Antibody variants against ribosomal protein uL24

The target was the bacterial large ribosomal subunit protein uL24: MSQSSNKFKVKKGDKVVVLSGKDRGKTGVVEQVLREKSRVIVEGVNIVKRHTKARPPANPQQASRNQQTGGVIEKAAAIHVSNVAVVSPASGKPTRVGFRFEDGRKVRVARRDSVDLDETKKTK

The starting antibody Fv, numbered sequentially along each chain, was: VH: QVQLVQSGAEVKKPGASVKVSCKGSGYTFTDFPHHWVRQAPGQRLEWIGEISPAVLYTKYNQKFKGRVTLTVDISASTAYMELSSLRSEDTAVYYCARLAGFIGFDIWGQGTLVTVSS VL: DVVMTQSPLSLPVTPGEPASISCRSSQSLLNEFGLQDLNWYLQKPGQSPQLLIYGASNRFSGVPDRFSGSGSGTDFTLKISRVEAEDVGVYYCMQDFQSPFTFGQGTKVEIK

The two are predicted to dock like this:
Amino acid sequence: MSQSSNKFKVKKGDKVVVLSGKDRGKTGVVEQVLREKSRVIVEGVNIVKRHTKARPPANPQQASRNQQTGGVIEKAAAIHVSNVAVVSPASGKPTRVGFRFEDGRKVRVARRDSVDLDETKKTK
Amino acid sequence: QVQLVQSGAEVKKPGASVKVSCKGSGYTFTDFPHHWVRQAPGQRLEWIGEISPAVLYTKYNQKFKGRVTLTVDISASTAYMELSSLRSEDTAVYYCARLAGFIGFDIWGQGTLVTVSS
Amino acid sequence: DVVMTQSPLSLPVTPGEPASISCRSSQSLLNEFGLQDLNWYLQKPGQSPQLLIYGASNRFSGVPDRFSGSGSGTDFTLKISRVEAEDVGVYYCMQDFQSPFTFGQGTKVEIK
């Protein structure tokens, strides 16, 4: 139960690696966390093509101006958080997320090598 | 063209130092830890250590403790391995490799022969 | 240090026949994500090592499907279903479960 709920430890901006499936081994930056679905959107991962259809214009006098344009767009679709792991910036390997405290605030750390995953505040 | 290109072969005397370079191209250098592995004649591959340019993290095989230093020049996309107090047993081909997550060493340099002889 | 032991160390084969290489680790290589931190490399004569198999059983991109890996925990196997002339070289298993990363002794595959 607690293993499957580690979705709360992944944040936008984290580097992650895909653990299984067709994108296995790909890395990318988390663009969005979909907490209600236990999913994430990762840059460059799970790319799907979406076909847009050409549509008749709502106004017939616009018909020749609006005649394009079905097309193909590519976008990253969500993947389940259990299929990714946070990548340690030190070792480059998958790691679980732990915590330390700094000035009363939780700072996420890579458990594998104790390197910080959250931005430090030393120059600000 | 993702590749790692190493500096040329070196001949050294015992007690000297050697510094081998490893230039990465075709990828973002700071996205990957870089590792060093050597192979003495007729011997198995032997891991030396790793460096992550993103956070300047290093880890060394304790066998080489105190004799090896790993550094990077991020602006040149180049990793360096310096081995000091050379011995004849250090005669080997020295490889750099990048680590691709849990996949392993997906790109290797061509190797640099270091010969230590009097 | 995790000790990696390969057998056989020398494997002469007839082209078209299968080959099998064993690798045993001194401790389990199963990581906390349920993956086996065991890789296989081929070093062809005069070349750098090249990755064949990662995670004990996953073929790396571009590796022919005659190569397969299996095993878990401490016992791992690399199989070549039909050996071809281009497959000659030394095969190494490696663990990247913990530092220092360690390699097996190597298995020299050659055509007889």
């Amino acid at each position: 139960m607690s293993q499957s709920s580690n979705k709360f430890k992944v944040k936008k901006g984290d580097k992650v690696v895909v653990l299984s499936g067709k994108d296995r081994g790909k890395t990318g930056v988390v663009e969005q966390v979909l907490r209600e679905k236990s999913r994430v959107i990762v840059e460059g991962v799970n790319i799907v093509k979406r076909h847009t259809k050409a549509r008749p214009p709502a106004n017939p006098q616009q018909a020749s101006r609006n005649q394009q344009t079905g097309g193909v767009i590519e976008k990253a679709a969500a993947i389940h958080v259990s299929n990714v792991a946070v990548v340690s910036p030190a070792s480059g390997k998958p790691t679980r997320v732990g915590f330390r405290f700094e000035d009363g605030r939780k700072v996420r750390v890579a458990r594998r090598d104790s390197v910080d995953l959250d931005e430090t505040k030393k120059t600000k | 063209q993702v590749q790692l290109v190493q500096s040329g072969a070196e001949v050294k005397k015992p007690g000297a130092s050697v510094k081998v370079s490893c230039k990465g191209s075709g990828y973002t250098f700071t996205d990957f830890p870089h590792h060093w592995v050597r192979q003495a004649p007729g011997q198995r591959l032997e891991w030396i250590g790793e460096i992550s340019p993103a956070v300047l993290y290093t880890k060394y095989n304790q066998k080489f403790k105190g004799r090896v230093t790993l550094t990077v020049d991020i602006s040149a996309s180049t990793a360096y391995m310096e081995l000091s107090s050379l011995r004849s047993e250090d005669t080997a081909v020295y490889y750099c490799a990048r680590l691709a997550g849990f996949i392993g060493f997906d790109i290797w340099g061509q190797g640099t022969l270091v010969t230590v002889s009097s | 240090d995790v000790v990696m032991t390969q057998s056989p160390l020398s494997l002469p084969v007839t082209p078209g026949e299968p080959a099998s290489i064993s690798c045993r680790s001194s401790q389990s290589l199963l990581n906390e994500f349920g993956l086996q931190d065991l890789n296989w490399y081929l070093q062809k004569p005069g070349q750098s090592p090249q990755l064949l198999i990662y995670g004990a059983s996953n073929r790396f991109s571009g590796v022919p499907d005659r190569f397969s890996g299996s095993g878990s925990g401490t016992d791992f196997t690399l199989k070549i279903s039909r050996v071809e002339a281009e497959d000659v070289g030394v095969y190494y298993c490696m663990q990247d479960f913990q530092s220092p990363f360690t390699f097996g002794q190597g298995t020299k595959v050659e055509i007889k």

All structures and outcomes described here come from computation, and none was measured.

The first variant, heavy-chain G101P, was predicted to strengthen binding. Gly101, in CDR-H3, had only grazed the target's Gly92 and Lys93, whereas proline lay against Val17, Thr27 and Val87 on the target's strands. A compact side chain probably helped by covering a largely nonpolar patch that glycine left open. Heavy-chain Pro33, Tyr57 and Phe102 lost contact with target Ser91, Asp113 and Gly25, respectively, but the balance was favorable and this variant became the working design.

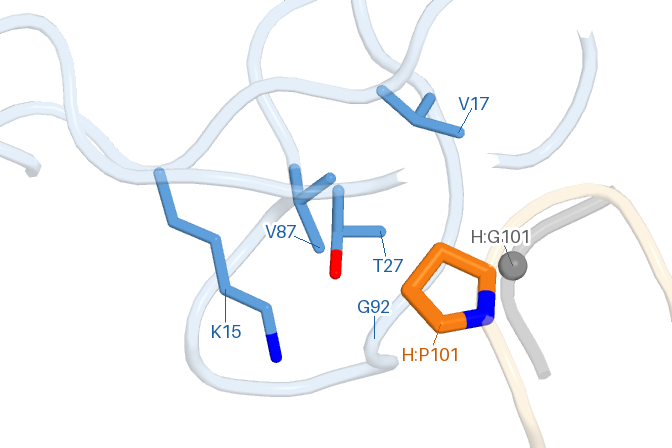
Heavy-chain G101P is shown with the old residue in gray, the new one in orange, and target residues including Val17, Thr27 and Val87 in blue. The close-ups each come from a single predicted structure, whose polar contacts are dashed; only those that persist from model to model count as bonds in the text.

With light-chain F33Y, predicted binding was sharply reduced. Phe33, in CDR-L1, sat among the target's Leu19, Ala85, Pro94, Thr95 and Arg96. Tyrosine kept those neighbors and added hydrogen bonds to the backbone of Thr95 and Arg96, so the contacts did not explain the loss. One possibility is that burying a hydroxyl in this site cost more than the new bonds returned. Phenylalanine was retained.

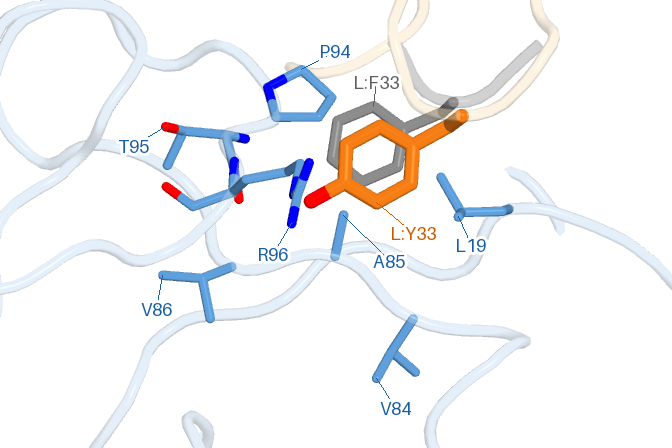
Light-chain F33Y is shown among target residues including Leu19, Ala85, Pro94, Thr95 and Arg96.

Pairing light-chain F33L with light-chain D37N was predicted to weaken binding greatly. Leucine still reached the target's Ala85 and Pro94 through Arg96, but no longer Leu19. At position 37, also in CDR-L1, a marginal contact with target Arg112 gave way to an equally faint one with Lys93, and the antibody shifted on the target. Either the loss of the aromatic ring or the removal of a negative charge near basic residues could have contributed. Neither substitution was kept.

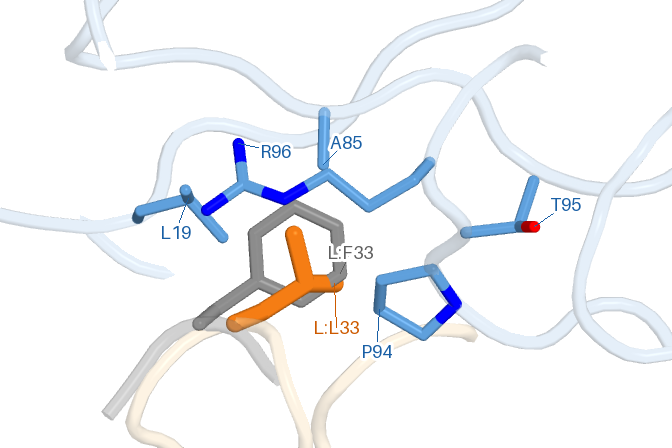
Light-chain F33L is shown with target Leu19, Ala85, Pro94, Thr95 and Arg96.

Heavy-chain S52L was predicted to destabilize the complex severely and was set aside. In the working design, this CDR-H2 serine rested against the target's Ala90 and hydrogen-bonded to the backbone of Pro89 and Ala90. The leucine variant could not be placed reliably on the target, so its contacts were unknown. Leucine is larger and has no hydroxyl, which suggests that it could neither fit as close to the loop nor replace the bonds.

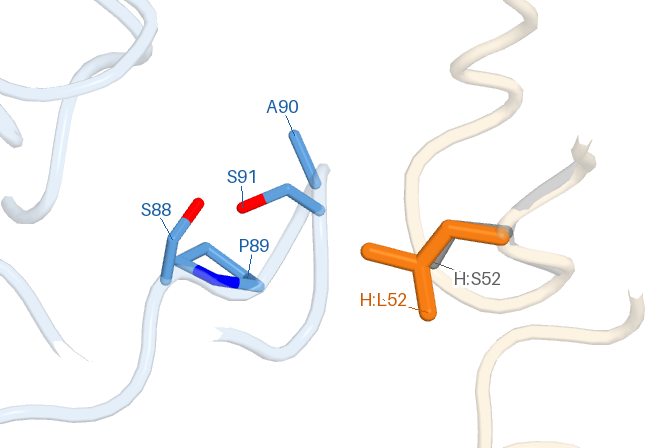
Heavy-chain S52L is overlaid on the working design's pose, beside target Ser88, Pro89, Ala90 and Ser91.

The next variant combined heavy-chain P33V and Y57I and was expected to enhance affinity. In CDR-H1, Pro33 had touched the target's Gly92, and valine met the neighboring Ser91 instead. In CDR-H2, isoleucine preserved tyrosine's contact with target Ala90. A hydrogen bond from the backbone of light-chain Asp96 to target Arg112 disappeared. Branched aliphatic side chains may suit this stretch of small loop residues, but the contacts offered no clear explanation, and neither substitution was tested alone. Both entered the working design.

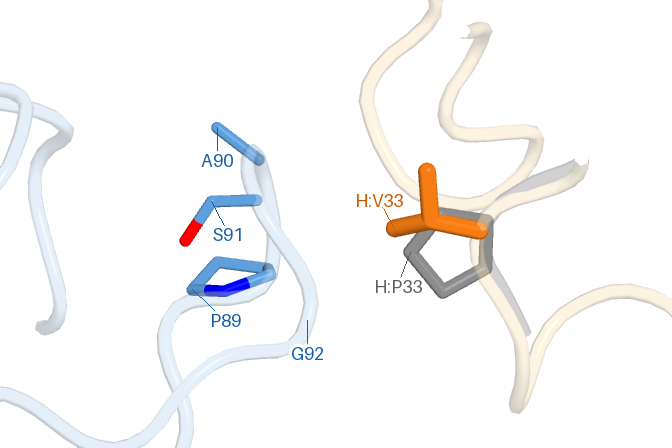
Heavy-chain P33V is shown beside target Pro89, Ala90, Ser91 and Gly92.

Heavy-chain V55F and I57W, made together in CDR-H2, were predicted to diminish binding. Val55 had contacted the target's Pro89 and Ala90, while phenylalanine touched only Pro89. Tryptophan met Ala90, just as isoleucine had. The larger rings thus found no new partners and may have been awkward to accommodate against the loop, although their separate effects were unknown. The working design kept Val55 and Ile57.

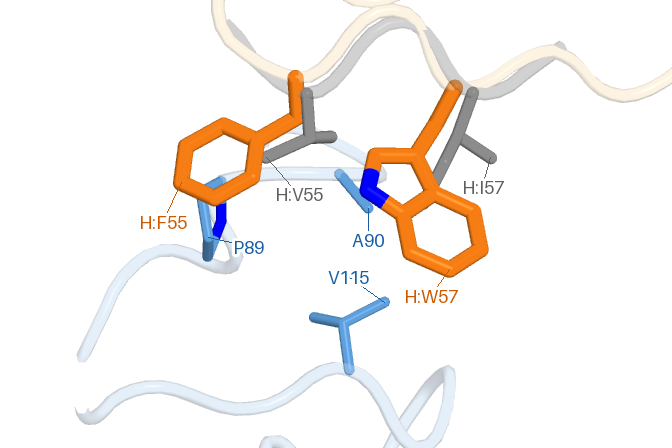
Heavy-chain V55F and I57W are shown with target Pro89, Ala90 and Val115.

Predicted binding was greatly reduced by heavy-chain S52K. The substitution removed the serine that touched target Ala90 and bonded to the backbone of Pro89, and again no dependable model of the complex emerged. Lysine can donate hydrogen bonds, but only from the end of a long, charged side chain. Taken with the leucine result, this suggested that small size mattered here, and serine stayed.

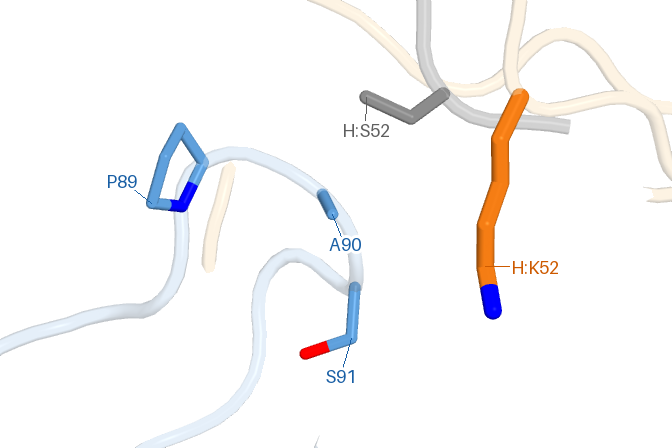
Heavy-chain S52K is shown with target Pro89, Ala90 and Ser91.

Heavy-chain F102I, in CDR-H3, was predicted to stabilize the complex. Phenylalanine had lain against the target's Val17, Leu19, Arg24 and Pro94. Isoleucine held on to the nonpolar partners and touched Gly25 in place of Arg24. Meanwhile, light-chain Tyr54 gained a hydrogen bond to target Arg24, and light-chain Glu32 formed a salt bridge with target Arg96. The smaller side chain may have covered the hydrophobic patch while leaving Arg24 freer to meet a polar partner. It was carried forward.

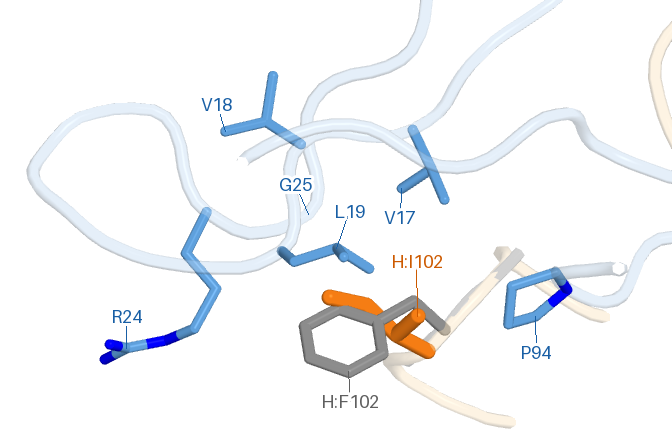
Heavy-chain F102I is shown with target residues including Val17, Leu19, Arg24, Gly25 and Pro94.

Heavy-chain L99Y left predicted binding essentially unchanged. Leu99, in CDR-H3, leaned on the target's Lys93, and tyrosine extended that contact to Gly92, which heavy-chain Pro101 now also touched. However, light-chain Asp96 lost its salt bridge with Lys93, and the backbone of light-chain Phe97 switched its hydrogen bond from target Arg112 to Lys93. The added packing may have been offset by the lost charge pairing. The working design remained as it was.

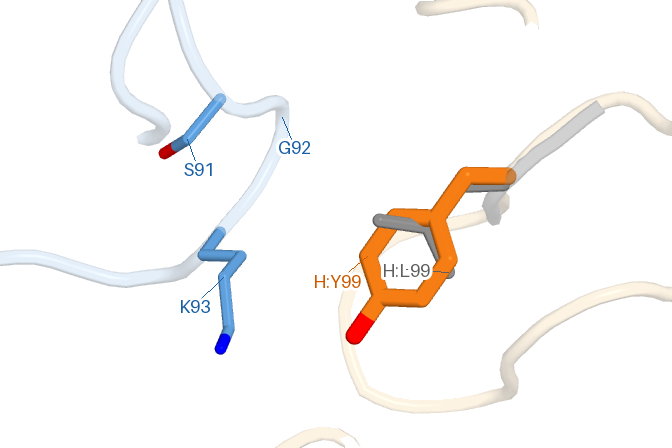
Heavy-chain L99Y is shown beside target Ser91, Gly92 and Lys93.

Light-chain D37E was expected to have little effect on affinity. Aspartate had scarcely reached the target's Lys93, whereas the longer glutamate formed salt bridges with Lys93 and Arg112. The contacts alone would have suggested a gain, but salt bridges often return little once the charged groups have shed water and lost mobility, and that may have applied here. The substitution was not adopted.

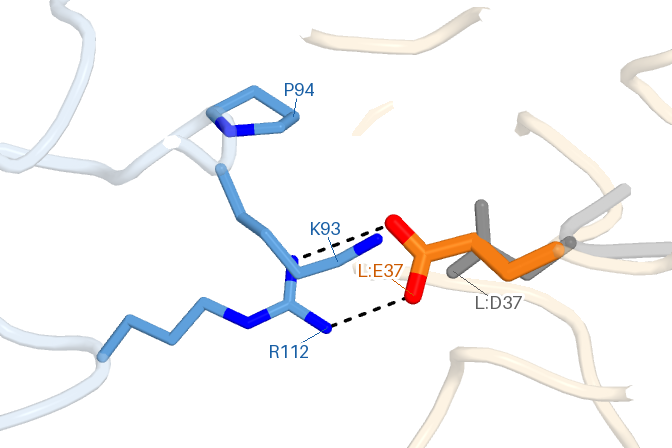
Light-chain D37E is shown with target Lys93, Pro94 and Arg112.

A variant carrying heavy-chain P101Y and I102W was predicted to weaken binding substantially. Compared with proline, tyrosine lost the target's Val17, kept Thr27 and Val87, and reached Lys15 and Gly92. Tryptophan gave up target Leu19 and pressed against Arg24, which lost its hydrogen bonds to light-chain Tyr54 and Asn58. Heavy-chain Ile103 also came away from target Gly25, though heavy-chain Ile57 picked up target Val115. The combined bulk in CDR-H3 probably crowded the strand surface and disturbed the polar contacts beside it. The pair was dropped.

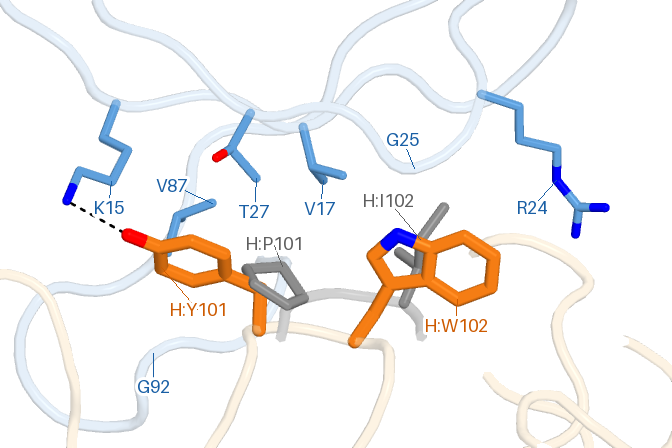
Heavy-chain P101Y and I102W are shown with target residues including Lys15, Val17, Arg24, Thr27 and Val87.

Heavy-chain P101I together with light-chain E32R was expected to reduce affinity. Isoleucine retained proline's partners and added target Gly92, although heavy-chain Ile102 lost contact with target Leu19. In CDR-L1, Glu32 had engaged the target's Arg96 through a salt bridge and a hydrogen bond from its own backbone. Arginine still touched Arg96 but made neither interaction and brought a positive charge close to it. Repulsion was a plausible cause, though the variant did not separate it from the heavy-chain change. Neither substitution was carried forward.

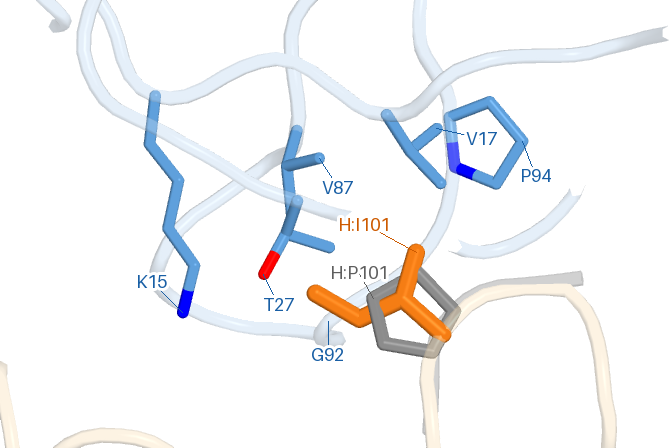
Heavy-chain P101I is shown with target residues including Val17, Thr27, Val87 and Gly92.

With light-chain L35V, predicted binding stayed about the same. This CDR-L1 leucine only brushed the target's Leu19, and the shorter valine made no consistent contact with the target. There was apparently little to lose at this position, and the working design kept leucine.

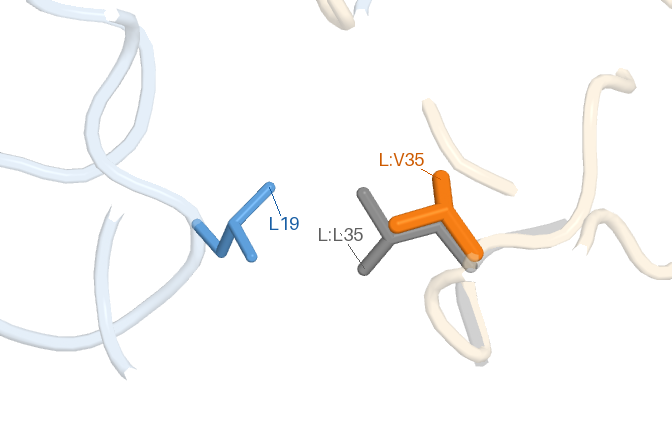
Light-chain L35V is shown with target Leu19.

Heavy-chain P101T made no appreciable difference to predicted binding. Threonine covered the target's Val17, Thr27 and Val87 as proline had, while heavy-chain Ile102 lost its contact with target Leu19. This suggested that occupying the patch mattered more than the rigidity of the proline ring. Proline remained in place.

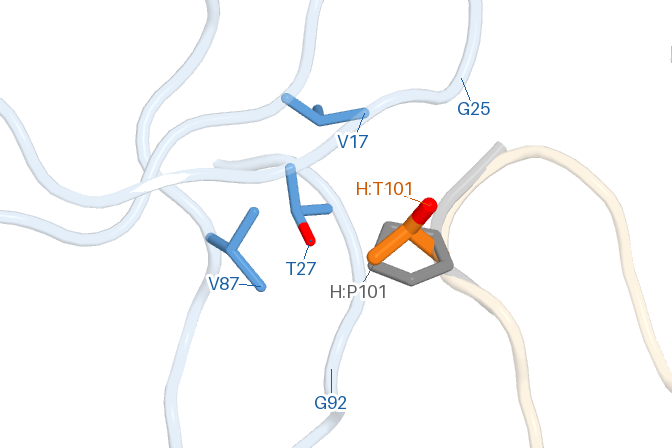
Heavy-chain P101T is shown with target Val17, Gly25, Thr27, Val87 and Gly92.

For heavy-chain P101V, predicted binding was again roughly unchanged. Valine kept the target's Val17 and Val87 and exchanged Thr27 for Gly92 and Lys93, and heavy-chain Ile102 once more parted from target Leu19. The site appeared to accept several side chains of similar size, even with somewhat different contacts. The working design was not altered.

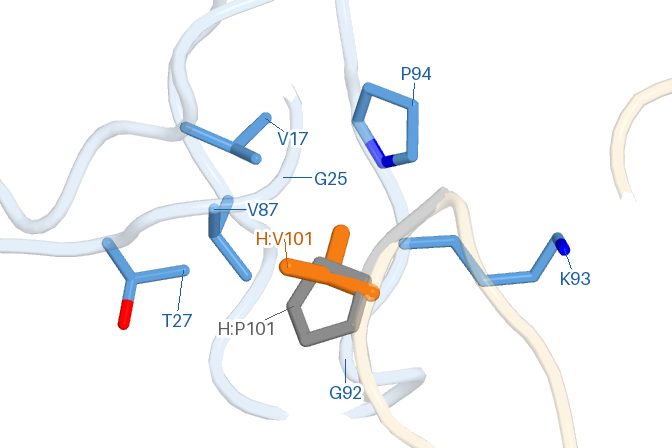
Heavy-chain P101V is shown with target residues including Val17, Thr27, Val87, Gly92 and Lys93.

Combining heavy-chain S52L with light-chain F33M was predicted to diminish binding sharply. Leucine lay against the target's Pro89, Ala90 and Ser91 without serine's hydrogen bond, and heavy-chain Val33 and Val55 lost their hold on that loop, as though the larger residue had pushed it away. Methionine kept target Pro94, Thr95 and Arg96 but missed Leu19 and Ala85. A new hydrogen bond from light-chain Glu32 to the backbone of target Arg96 and a salt bridge from light-chain Asp37 to target Arg112 did not compensate. Because S52L alone had already fared badly, the cost of methionine remained uncertain. Both substitutions were discarded.

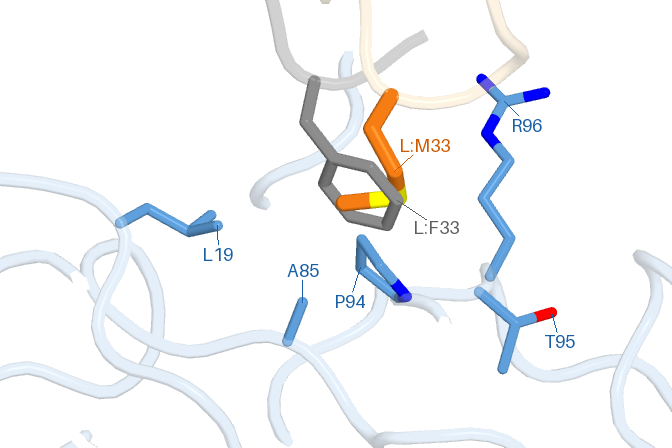
Light-chain F33M is shown with target Leu19, Ala85, Pro94, Thr95 and Arg96.

The best design overall carried heavy-chain P33V, Y57I, G101P and F102I with the starting light chain. Its predicted binding was greatly improved over the start, and its interface was modelled with confidence. Its sequence was: VH: QVQLVQSGAEVKKPGASVKVSCKGSGYTFTDFVHHWVRQAPGQRLEWIGEISPAVLITKYNQKFKGRVTLTVDISASTAYMELSSLRSEDTAVYYCARLAPIIGFDIWGQGTLVTVSS VL: DVVMTQSPLSLPVTPGEPASISCRSSQSLLNEFGLQDLNWYLQKPGQSPQLLIYGASNRFSGVPDRFSGSGSGTDFTLKISRVEAEDVGVYYCMQDFQSPFTFGQGTKVEIK

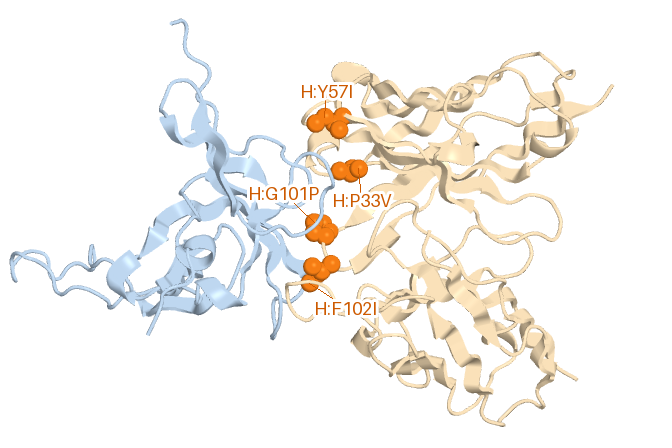
The whole final complex is shown with the target in pale blue, the antibody in pale orange, and the side chains that differ from the start as orange spheres.

Taken together, the predictions favored compact side chains in CDR-H3 over the target surface around Val17, Leu19, Thr27 and Val87. At heavy-chain position 101, proline outperformed glycine, and threonine or valine served about as well as proline. At position 102, isoleucine was preferred to phenylalanine. Along the target loop from Pro89 to Ser91, the predictions favored the small, hydrogen-bonding heavy-chain Ser52, surrounded by aliphatic Val33, Val55 and Ile57. They argued against leucine or lysine at position 52, and against the paired large aromatics tried at heavy-chain positions 55 and 57 or 101 and 102.

On the light chain, the predictions favored Phe33 spanning the target's Leu19, Ala85 and Pro94 through Arg96. Every variant that replaced it fared far worse, even the one that only added a hydroxyl. Around these nonpolar contacts, the best model paired light-chain Glu32 with target Arg96, light-chain Asp96 with target Lys93, and light-chain Tyr54 and Asn58 with target Arg24. Extra salt bridges from light-chain position 37 brought no predicted gain, so the favored course was to preserve the existing acidic and hydrogen-bonding partners and, more tentatively, to keep positive charge away from the target's Arg96.